# Minibinder swaps against a Bdellovibrio glyoxalase-related protein

Target, the glyoxalase-related protein domain-containing protein of Bdellovibrio bacteriovorus (possibly a single domain of it): MGGDGDKTKGCSMSVSRLESYKIKAKLLQKAKQKSGQDFQLKDAFALIAKTAGFASWNDLKATLENQVDFCKKGHSAYWKVWYASYDEARAHLDSDGGYLLPYQKDFFICDENFIQWLGLEVTDEDLLKVGRDWAKPLDADAYSRLLKKMK

Starting minibinder, 90 residues: MVYIGGRRYVERRIEYVHFYPRIDFSTREEAERELKKRVKEEMLERIKKQKWLRGYRIELRDFKFEVELDESGREAVVYGEAILLLEPLD

Predicted starting complex, target first:
């Protein structure tokens, strides 16, 4: 039964970790109700969160919502280098490429894999209009649209 | 700019994140240990290929790793960080 021809099935069959926990909670609720217990969905969420090692469902959700769904993008790794100085980050961008992104008072250089992990296609028209330096985007309207596309 | 032992260094914080779509380890502890080792080795190998680091003596230190496994234990994400110390070869 070893099919080697469907190399995307594992990724397409993967659910985000948060959705997997939601499904598990719904199944748990149904099992408890089938046995005659008054067991609300919120109780199932709390139990699933504790079993998974989180203090609460909200803690689990907050933790997992900061994660990127790697299967949707098909890439396995990304790289970031942090700078406190725009000029140093820009010099890196000019010499070696990548993307320069601002973050609070700092900057980082990242690769295309990180852009894809943000939920963007590297061929996206707005991404192309913005350019590779997001601290000084070439098209402000495209930048606004691009930010709305990010997960 | 930092001085260590009287020498001038530049520090850069780097992040490296690797997703493993299929792993097969006996225990969570084994997975965490082995994946951290793999990611550390991969970070060291990738740093050797970085053009922006030419002209520097480099060292990675202060590694930090976090491993997340899905509930099934088949998928993992490893979040790696390190401090890159750069000393100009001049």
């Amino acid at each position: 039964m070893g099919g080697d021809g469907d190399k995307t099935k594992g990724c397409s069959m993967s659910v985000s970790r948060l959705e997997s926990y939601k499904i598990k909670a719904k199944l748990l609720q149904k099992a408890k109700q089938k046995s005659g217990q008054d067991f609300q969905l919120k109780d199932a969420f709390a139990l699933i969160a504790k079993t998974a090692g989180f203090a609460s469902w909200n803690d689990l959700k907050a933790t997992l919502e900061n994660q990127v769904d790697f299967c949707k993008k098909g890439h396995s790794a990304y790289w970031k280098v942090w700078y406190a100085s725009y000029d140093e980050a820009r010099a890196h961008l000019d010499s070696d490429g990548g993307y320069l992104l601002p973050y609070q008072k700092d900057f980082f250089i990242c690769d295309e894999n990180f852009i894809q992990w943000l939920g963007l296609e590297v061929t996206d028209e707005d991404l192309l209009k913005v350019g590779r330096d997001w601290a000084k985007p070439l098209d402000a309207d495209a930048y606004s649209r691009l930010l709305k596309k990010m997960k | 700019m930092v001085y260590i032992g009287g020498r001038r260094y530049v520090e850069r914080r780097i992040e490296y994140v690797h997703f493993y779509p299929r792993i097969d380890f006996s225990t969570r502890e084994e997975a965490e240990r082995e994946l951290k080792k793999r990611v550390k080795e991969e970070m060291l190998e990738r740093i050797k290929k970085q053009k922006w680091l030419r002209g520097y003596r480099i060292e990675l230190r202060d590694f930090k790793f976090e491993v997340e496994l899905d509930e099934s234990g088949r998928e993992a994400v490893v979040y790696g960080e390190a401090i890159l110390l750069l000393e100009p070869l001049d």

The site centred on a target strand running from Ala77 to Tyr83. The binder's second strand, Arg12 to Phe19, paired with it through backbone hydrogen bonds. The binder's first helix lay against target Trp79, and the loop after that helix reached a target helix carrying His92 and Asp96.

All structures here were computer models, and the effects on binding were predicted from them rather than measured. Each design was made from the best one so far, called the working design, and compared with it.

## Tryptophan 52 to phenylalanine

Swapping tryptophan 52 to phenylalanine gave a predicted verdict of impaired binding. In the loop after the binder's first helix, Trp52 had rested against target Val81, His92 and Asp96. In a shifted pose, Phe52 kept the backbone hydrogen bond to Asp96 but packed only against His92. The smaller ring probably covered less of the patch in this arrangement, and the swap was dropped.

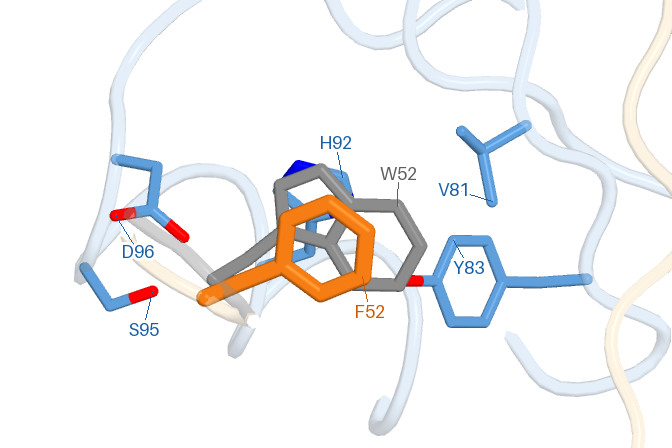
Tryptophan 52 to phenylalanine near target Val81, His92 and Asp96, with the old binder laid onto the new pose, the old side chain gray, the new one orange and target residues blue. Throughout, dashed lines are the polar contacts of just the one model drawn; the text follows the consensus of the predictions, so the two can differ.

## Arginine 12 to methionine and tyrosine 79 to asparagine

Predicted affinity after swapping arginine 12 to methionine and tyrosine 79 to asparagine turned out far lower. Arg12, on the pairing strand, had lain against target Tyr83 and formed a salt bridge with Glu88, whereas Met12 touched only Val81. Binder position 79, on the fourth strand, had no stable target contact either way. The binder moved, losing Glu15's packing against target Trp82 and Trp52's backbone bond to Asp96. The missing salt bridge was a plausible cause, but the swaps could not be separated, and neither was kept.

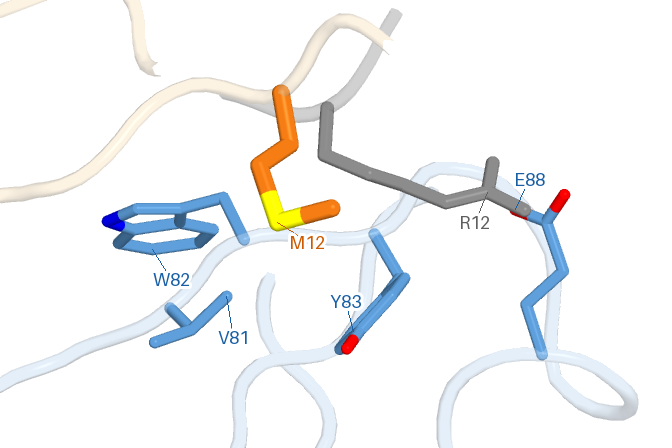
Arginine 12 to methionine, with target Val81, Trp82, Tyr83 and Glu88.

## Aspartate 70 to glycine

Judged against the working design, aspartate 70 to glycine diminished predicted binding. Neither residue at this binder loop position touched the target consistently, so the contacts did not explain the result. Glycine may have loosened the loop, and the pose did change. Asp70 stayed.

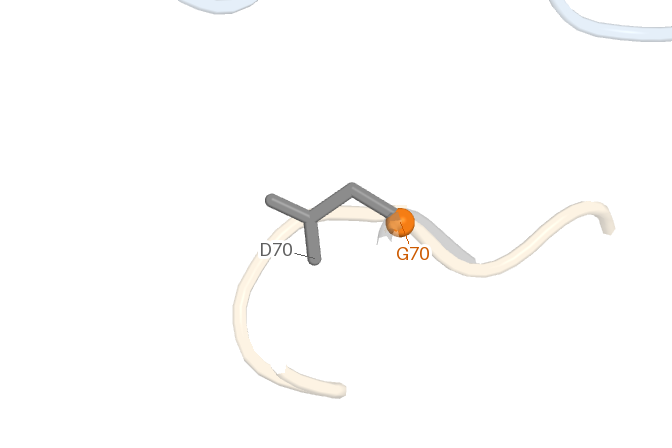
Aspartate 70 to glycine, with the old binder laid onto the new pose and no target residue close enough to draw.

## Lysine 51 to glutamate

In the lysine 51 to glutamate variant, the modelled interaction was greatly weakened. Binder Lys51 had sat in the loop after the first helix, against target Asp96. With glutamate, the complex could not be modelled reliably. A negative charge beside that aspartate would probably be repelled, and the swap was discarded.

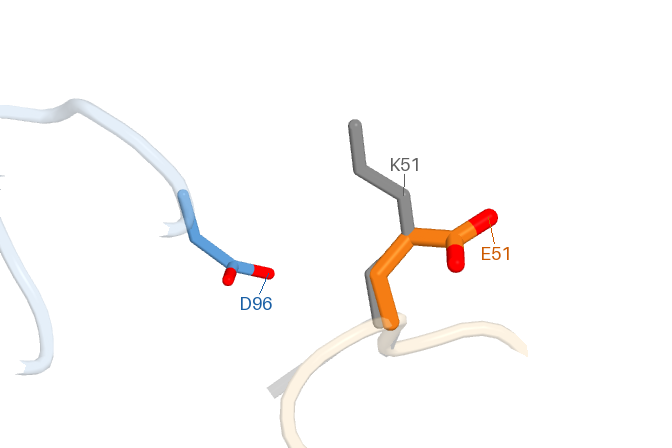
Lysine 51 to glutamate beside target Asp96, with the variant laid onto the earlier design's pose.

## Tyrosine 16 to valine

Tyrosine 16 to valine was expected to lower affinity. From the pairing strand, Tyr16 had covered target Ala77 and Trp79, but Val16 reached only Trp79. As the binder shifted, its His18 lost target Ser76 and its Phe19 lost target Phe70. The long aromatic side chain seemed to help seat this end of the strand, and it was retained.

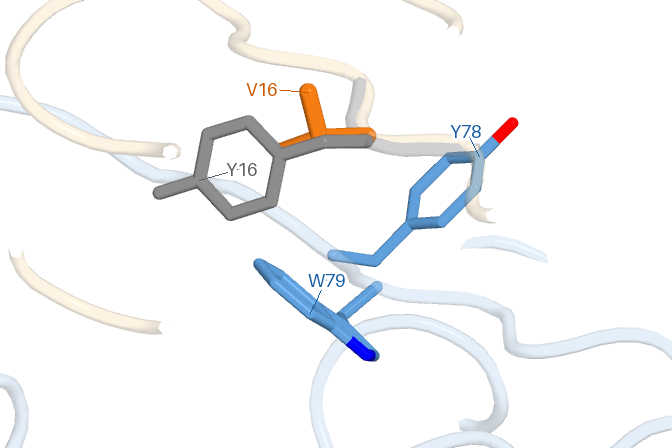
Tyrosine 16 to valine near target Tyr78 and Trp79, with the old binder laid onto the new pose.

## Arginine 12 to glutamine

For arginine 12 to glutamine, the computed verdict was a severely impaired binder. No dependable pose emerged to replace the one in which binder Arg12 met target Tyr83 and Glu88. Glutamine is shorter and uncharged, so it could not supply the salt bridge, a likely reason for the result. The working design was unchanged.

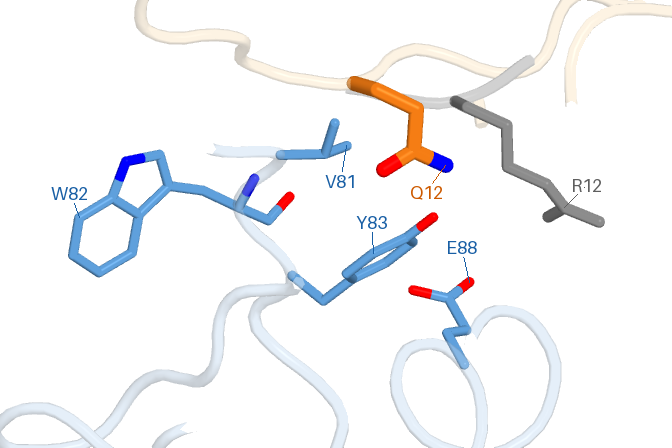
Arginine 12 to glutamine, with target Val81, Trp82, Tyr83 and Glu88.

## Arginine 12 to leucine

Predicted affinity with arginine 12 to leucine came out lower. In an altered pose, binder Leu12 nestled against target Val81 and Tyr83 but offered nothing to Glu88. Hydrophobic contact may have softened the loss compared with glutamine, yet apparently could not replace the charge pair. Arg12 remained.

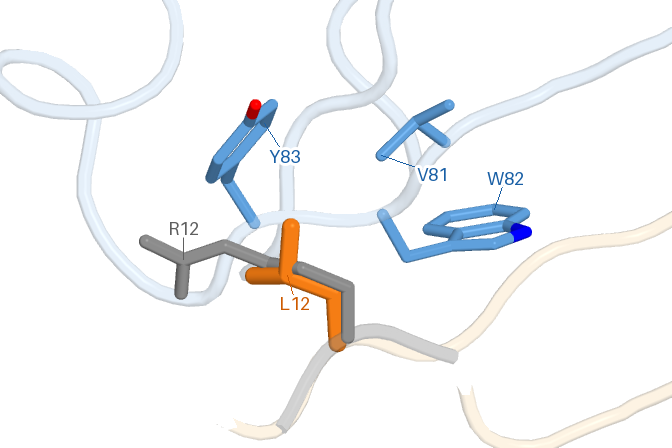
Arginine 12 to leucine near target Val81, Trp82 and Tyr83, with the old binder laid onto the new pose.

## Lysine 51 to histidine

Relative to the working design, lysine 51 to histidine sharply diminished predicted binding. Binder His51 still touched target Asp96, but the pose moved and Phe19 lost target Phe70. Histidine is mostly neutral, so this result and the glutamate one suggested that Asp96 favored a positive neighbour, although Lys51 had shown no salt bridge. The lysine was kept.

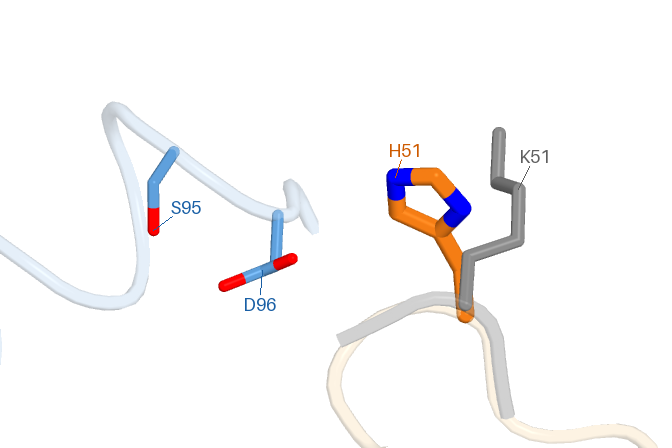
Lysine 51 to histidine near target Ser95 and Asp96, with the old binder laid onto the new pose.

## Tryptophan 52 to tyrosine

With tryptophan 52 swapped to tyrosine, the computed interaction was much weaker. Binder Trp52 had spanned target Val81, His92 and Asp96, while the variant could not be placed with any certainty. Tyrosine differs from phenylalanine only by a hydroxyl, which may have suited this patch poorly, though no reliable contacts were available to confirm that. The swap was set aside.

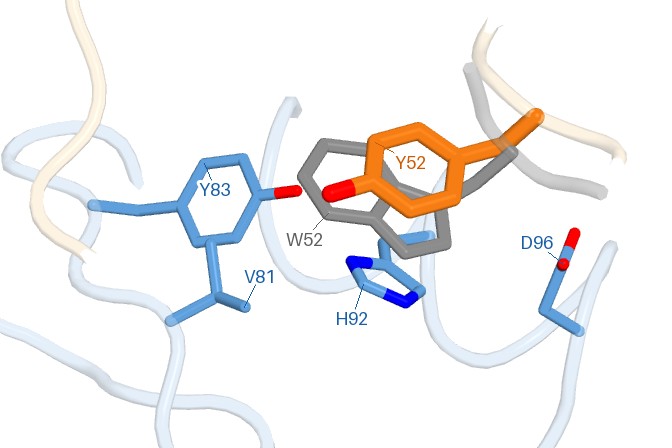
Tryptophan 52 to tyrosine near target Val81, Tyr83, His92 and Asp96, with the variant laid onto the earlier design's pose.

## Valine 17 to methionine

Valine 17 to methionine was expected to leave affinity about the same. On the pairing strand, both residues made a backbone hydrogen bond with target Tyr78 and lay against it. The longer Met17 also reached target Trp117 in a shifted pose, to no evident benefit. The shared backbone bond probably mattered more than side-chain length, and Val17 stayed.

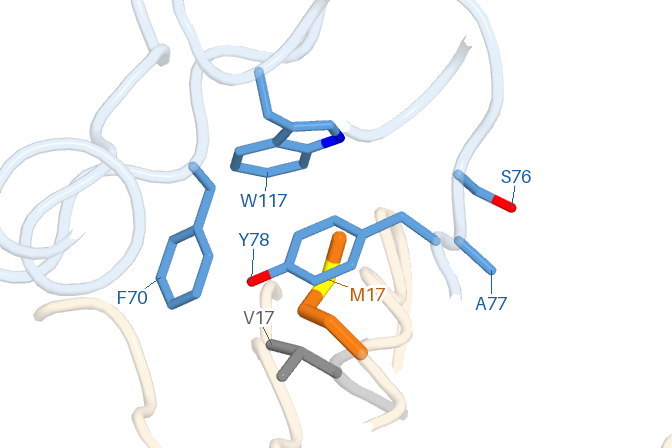
Valine 17 to methionine, with target Phe70, Ser76, Ala77, Tyr78 and Trp117.

## Valine 77 to threonine

The predicted verdict on valine 77 to threonine was an improved binder. Val77, on the binder's fourth strand, had made no lasting target contact, and Thr77 only grazed target Trp117. The pose shifted and binder Phe19 lost target Phe70, so the contacts gave little account of the gain. Threonine keeps valine's strand-friendly branched shape while adding a hydroxyl, which may have suited the interface rim. This became the working design.

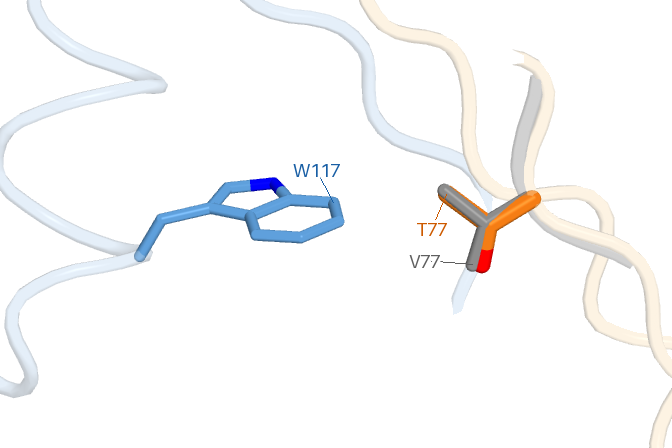
Valine 77 to threonine near target Trp117, with the old binder laid onto the new pose.

## Tryptophan 52 to phenylalanine and leucine 60 to lysine

Predicted affinity after swapping tryptophan 52 to phenylalanine and leucine 60 to lysine turned out higher. Binder Phe52 gave up a hydrogen bond that Trp52 had made to target His92 in the working design. This time, however, it stayed against Val81, His92 and Asp96 and kept the backbone bond to Asp96. Position 60, on the binder's third strand, had no regular target contact before or after.

In the new pose, binder Gln50 met target Trp79 and Lys51 met Ser95, while Val17 left Trp117 and Ile47 left Trp79. Phenylalanine alone had lowered predicted affinity in the starting design, so its fit probably depended on Lys60, Thr77 or both. Neither swap could be credited alone, and both were carried forward.

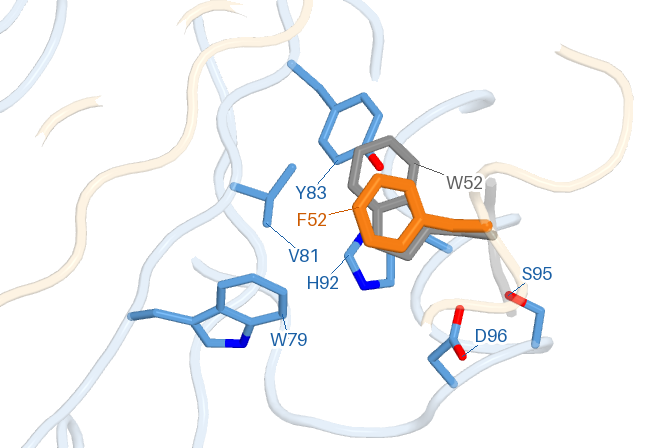
Tryptophan 52 to phenylalanine near target Trp79, Val81, His92, Ser95 and Asp96, with the old binder laid onto the new pose.

## Isoleucine 14 to tyrosine and glutamate 66 to glutamine

Against the working design, isoleucine 14 to tyrosine with glutamate 66 to glutamine reduced predicted binding. Tyr14, on the pairing strand, touched target Trp79 and Val81 just as Ile14 had. Binder position 66, on the third strand, made no persistent contact in either form.

The binder resettled, bringing its Met43 and Ile47 onto target Trp79 and its Phe52 onto Tyr83. Meanwhile Gln50 lost Trp79, Lys51 lost Ser95 and Phe52 lost Val81. The bulkier tyrosine may have displaced that loop, but its effect was not isolated. Both swaps were dropped.

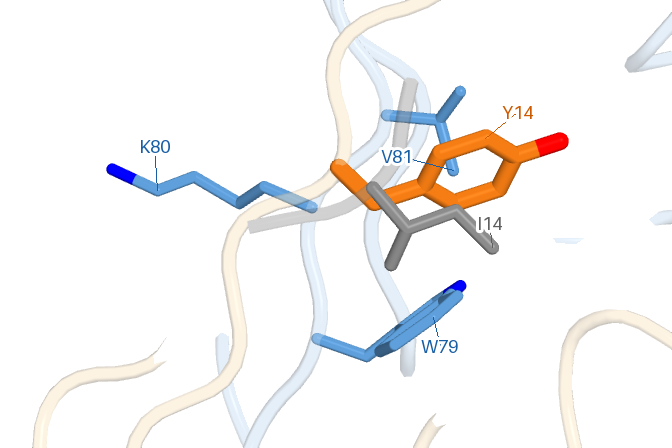
Isoleucine 14 to tyrosine, with target Trp79, Lys80 and Val81.

## Arginine 22 to lysine

In the arginine 22 to lysine variant, the modelled interaction was strengthened. This binder loop position stayed positive and had no sustained target contact with either residue. As the pose adjusted, binder Asp70 came against target Met13, and Glu75 touched and hydrogen bonded to target Ser12. The benefit was therefore probably indirect. Lys22 joined the working design.

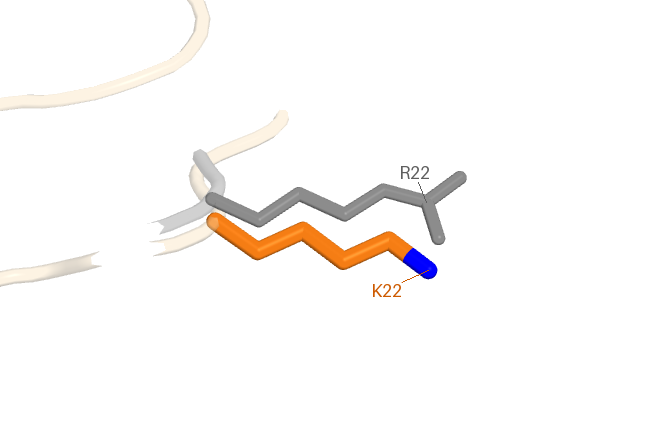
Arginine 22 to lysine, with the old binder laid onto the new pose and no target residue close enough to draw.

## Arginine 46 to glutamate

Arginine 46 to glutamate was expected to lower affinity substantially. In the working design, Arg46 on the binder's first helix lay against target Trp79 and formed a salt bridge with Asp111. Glu46 kept only the Trp79 contact. The binder shifted and its Met43 reached Trp79, but Gln50, Lys51 and Asp70 lost target Trp79, Ser95 and Met13 respectively. Reversing the charge likely turned attraction to Asp111 into repulsion, and Arg46 was retained.

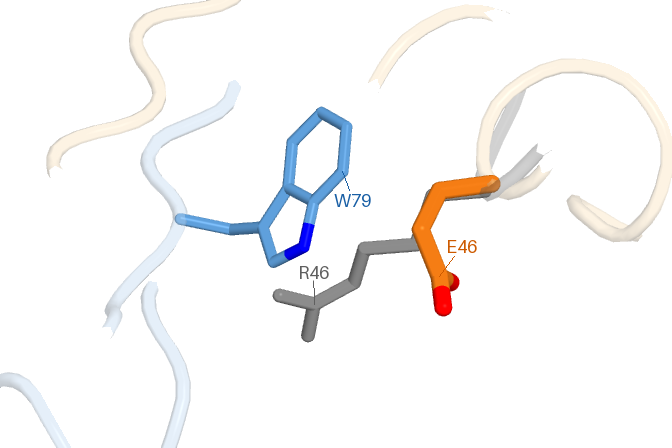
Arginine 46 to glutamate beside target Trp79, with the old binder laid onto the new pose.

## Glutamate 15 to isoleucine

For glutamate 15 to isoleucine, the predicted verdict was a greatly impaired binder. Glu15, on the pairing strand, had lain against target Lys80 and Trp82, with a salt bridge to the first and a hydrogen bond to the second. Ile15 kept only the packing and backbone bond with Lys80. Binder Lys51, Asp70 and Glu75 also lost their packing against target Ser95, Met13 and Ser12 respectively. Isoleucine suits strands, but evidently could not stand in for the carboxylate, so Glu15 stayed.

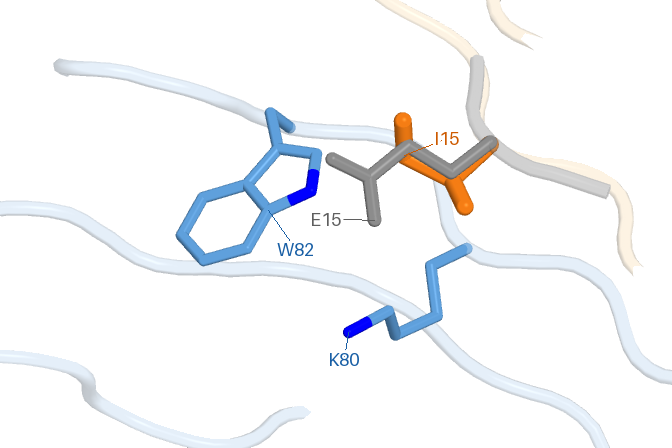
Glutamate 15 to isoleucine, with target Lys80 and Trp82.

## The final design

The best design overall carried four swaps: arginine 22 to lysine, tryptophan 52 to phenylalanine, leucine 60 to lysine and valine 77 to threonine. It was predicted to bind far better than the starting design, and its interface was modelled with confidence.

Final sequence: MVYIGGRRYVERRIEYVHFYPKIDFSTREEAERELKKRVKEEMLERIKKQKFLRGYRIEKRDFKFEVELDESGREATVYGEAILLLEPLD

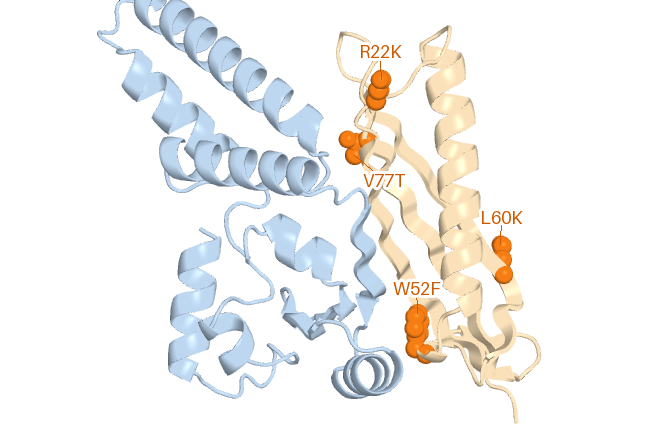
The whole final complex, with the target pale blue, the binder pale orange and the side chains that differ from the start as orange spheres.

## What this target wants from a binder

The predictions favored a strand paired with the target's, with binder positions 13, 15, 17 and 19 bonded to the backbones of Trp82, Lys80, Tyr78 and Ser76. They also favored matched charges: binder Arg12 for target Glu88, Glu15 for Lys80 and Trp82, Arg46 for Asp111, and Lys51 beside Asp96. Every design that neutralized or reversed one of these charges was predicted to bind less well, usually by a wide margin.

Around target Trp79 and Val81, the models preferred a large aromatic at binder position 16 and, less certainly, the compact Ile14. Position 17 accepted valine or methionine. Position 52 suited tryptophan or, alongside Lys60 and Thr77, phenylalanine. Tyrosine there and glycine at position 70 were disfavored.

Lys22, Lys60 and Thr77 made little or no direct contact, yet each arrived with a predicted gain. Overall, the predictions favored keeping the paired strand and its charge partners intact while making modest changes around them.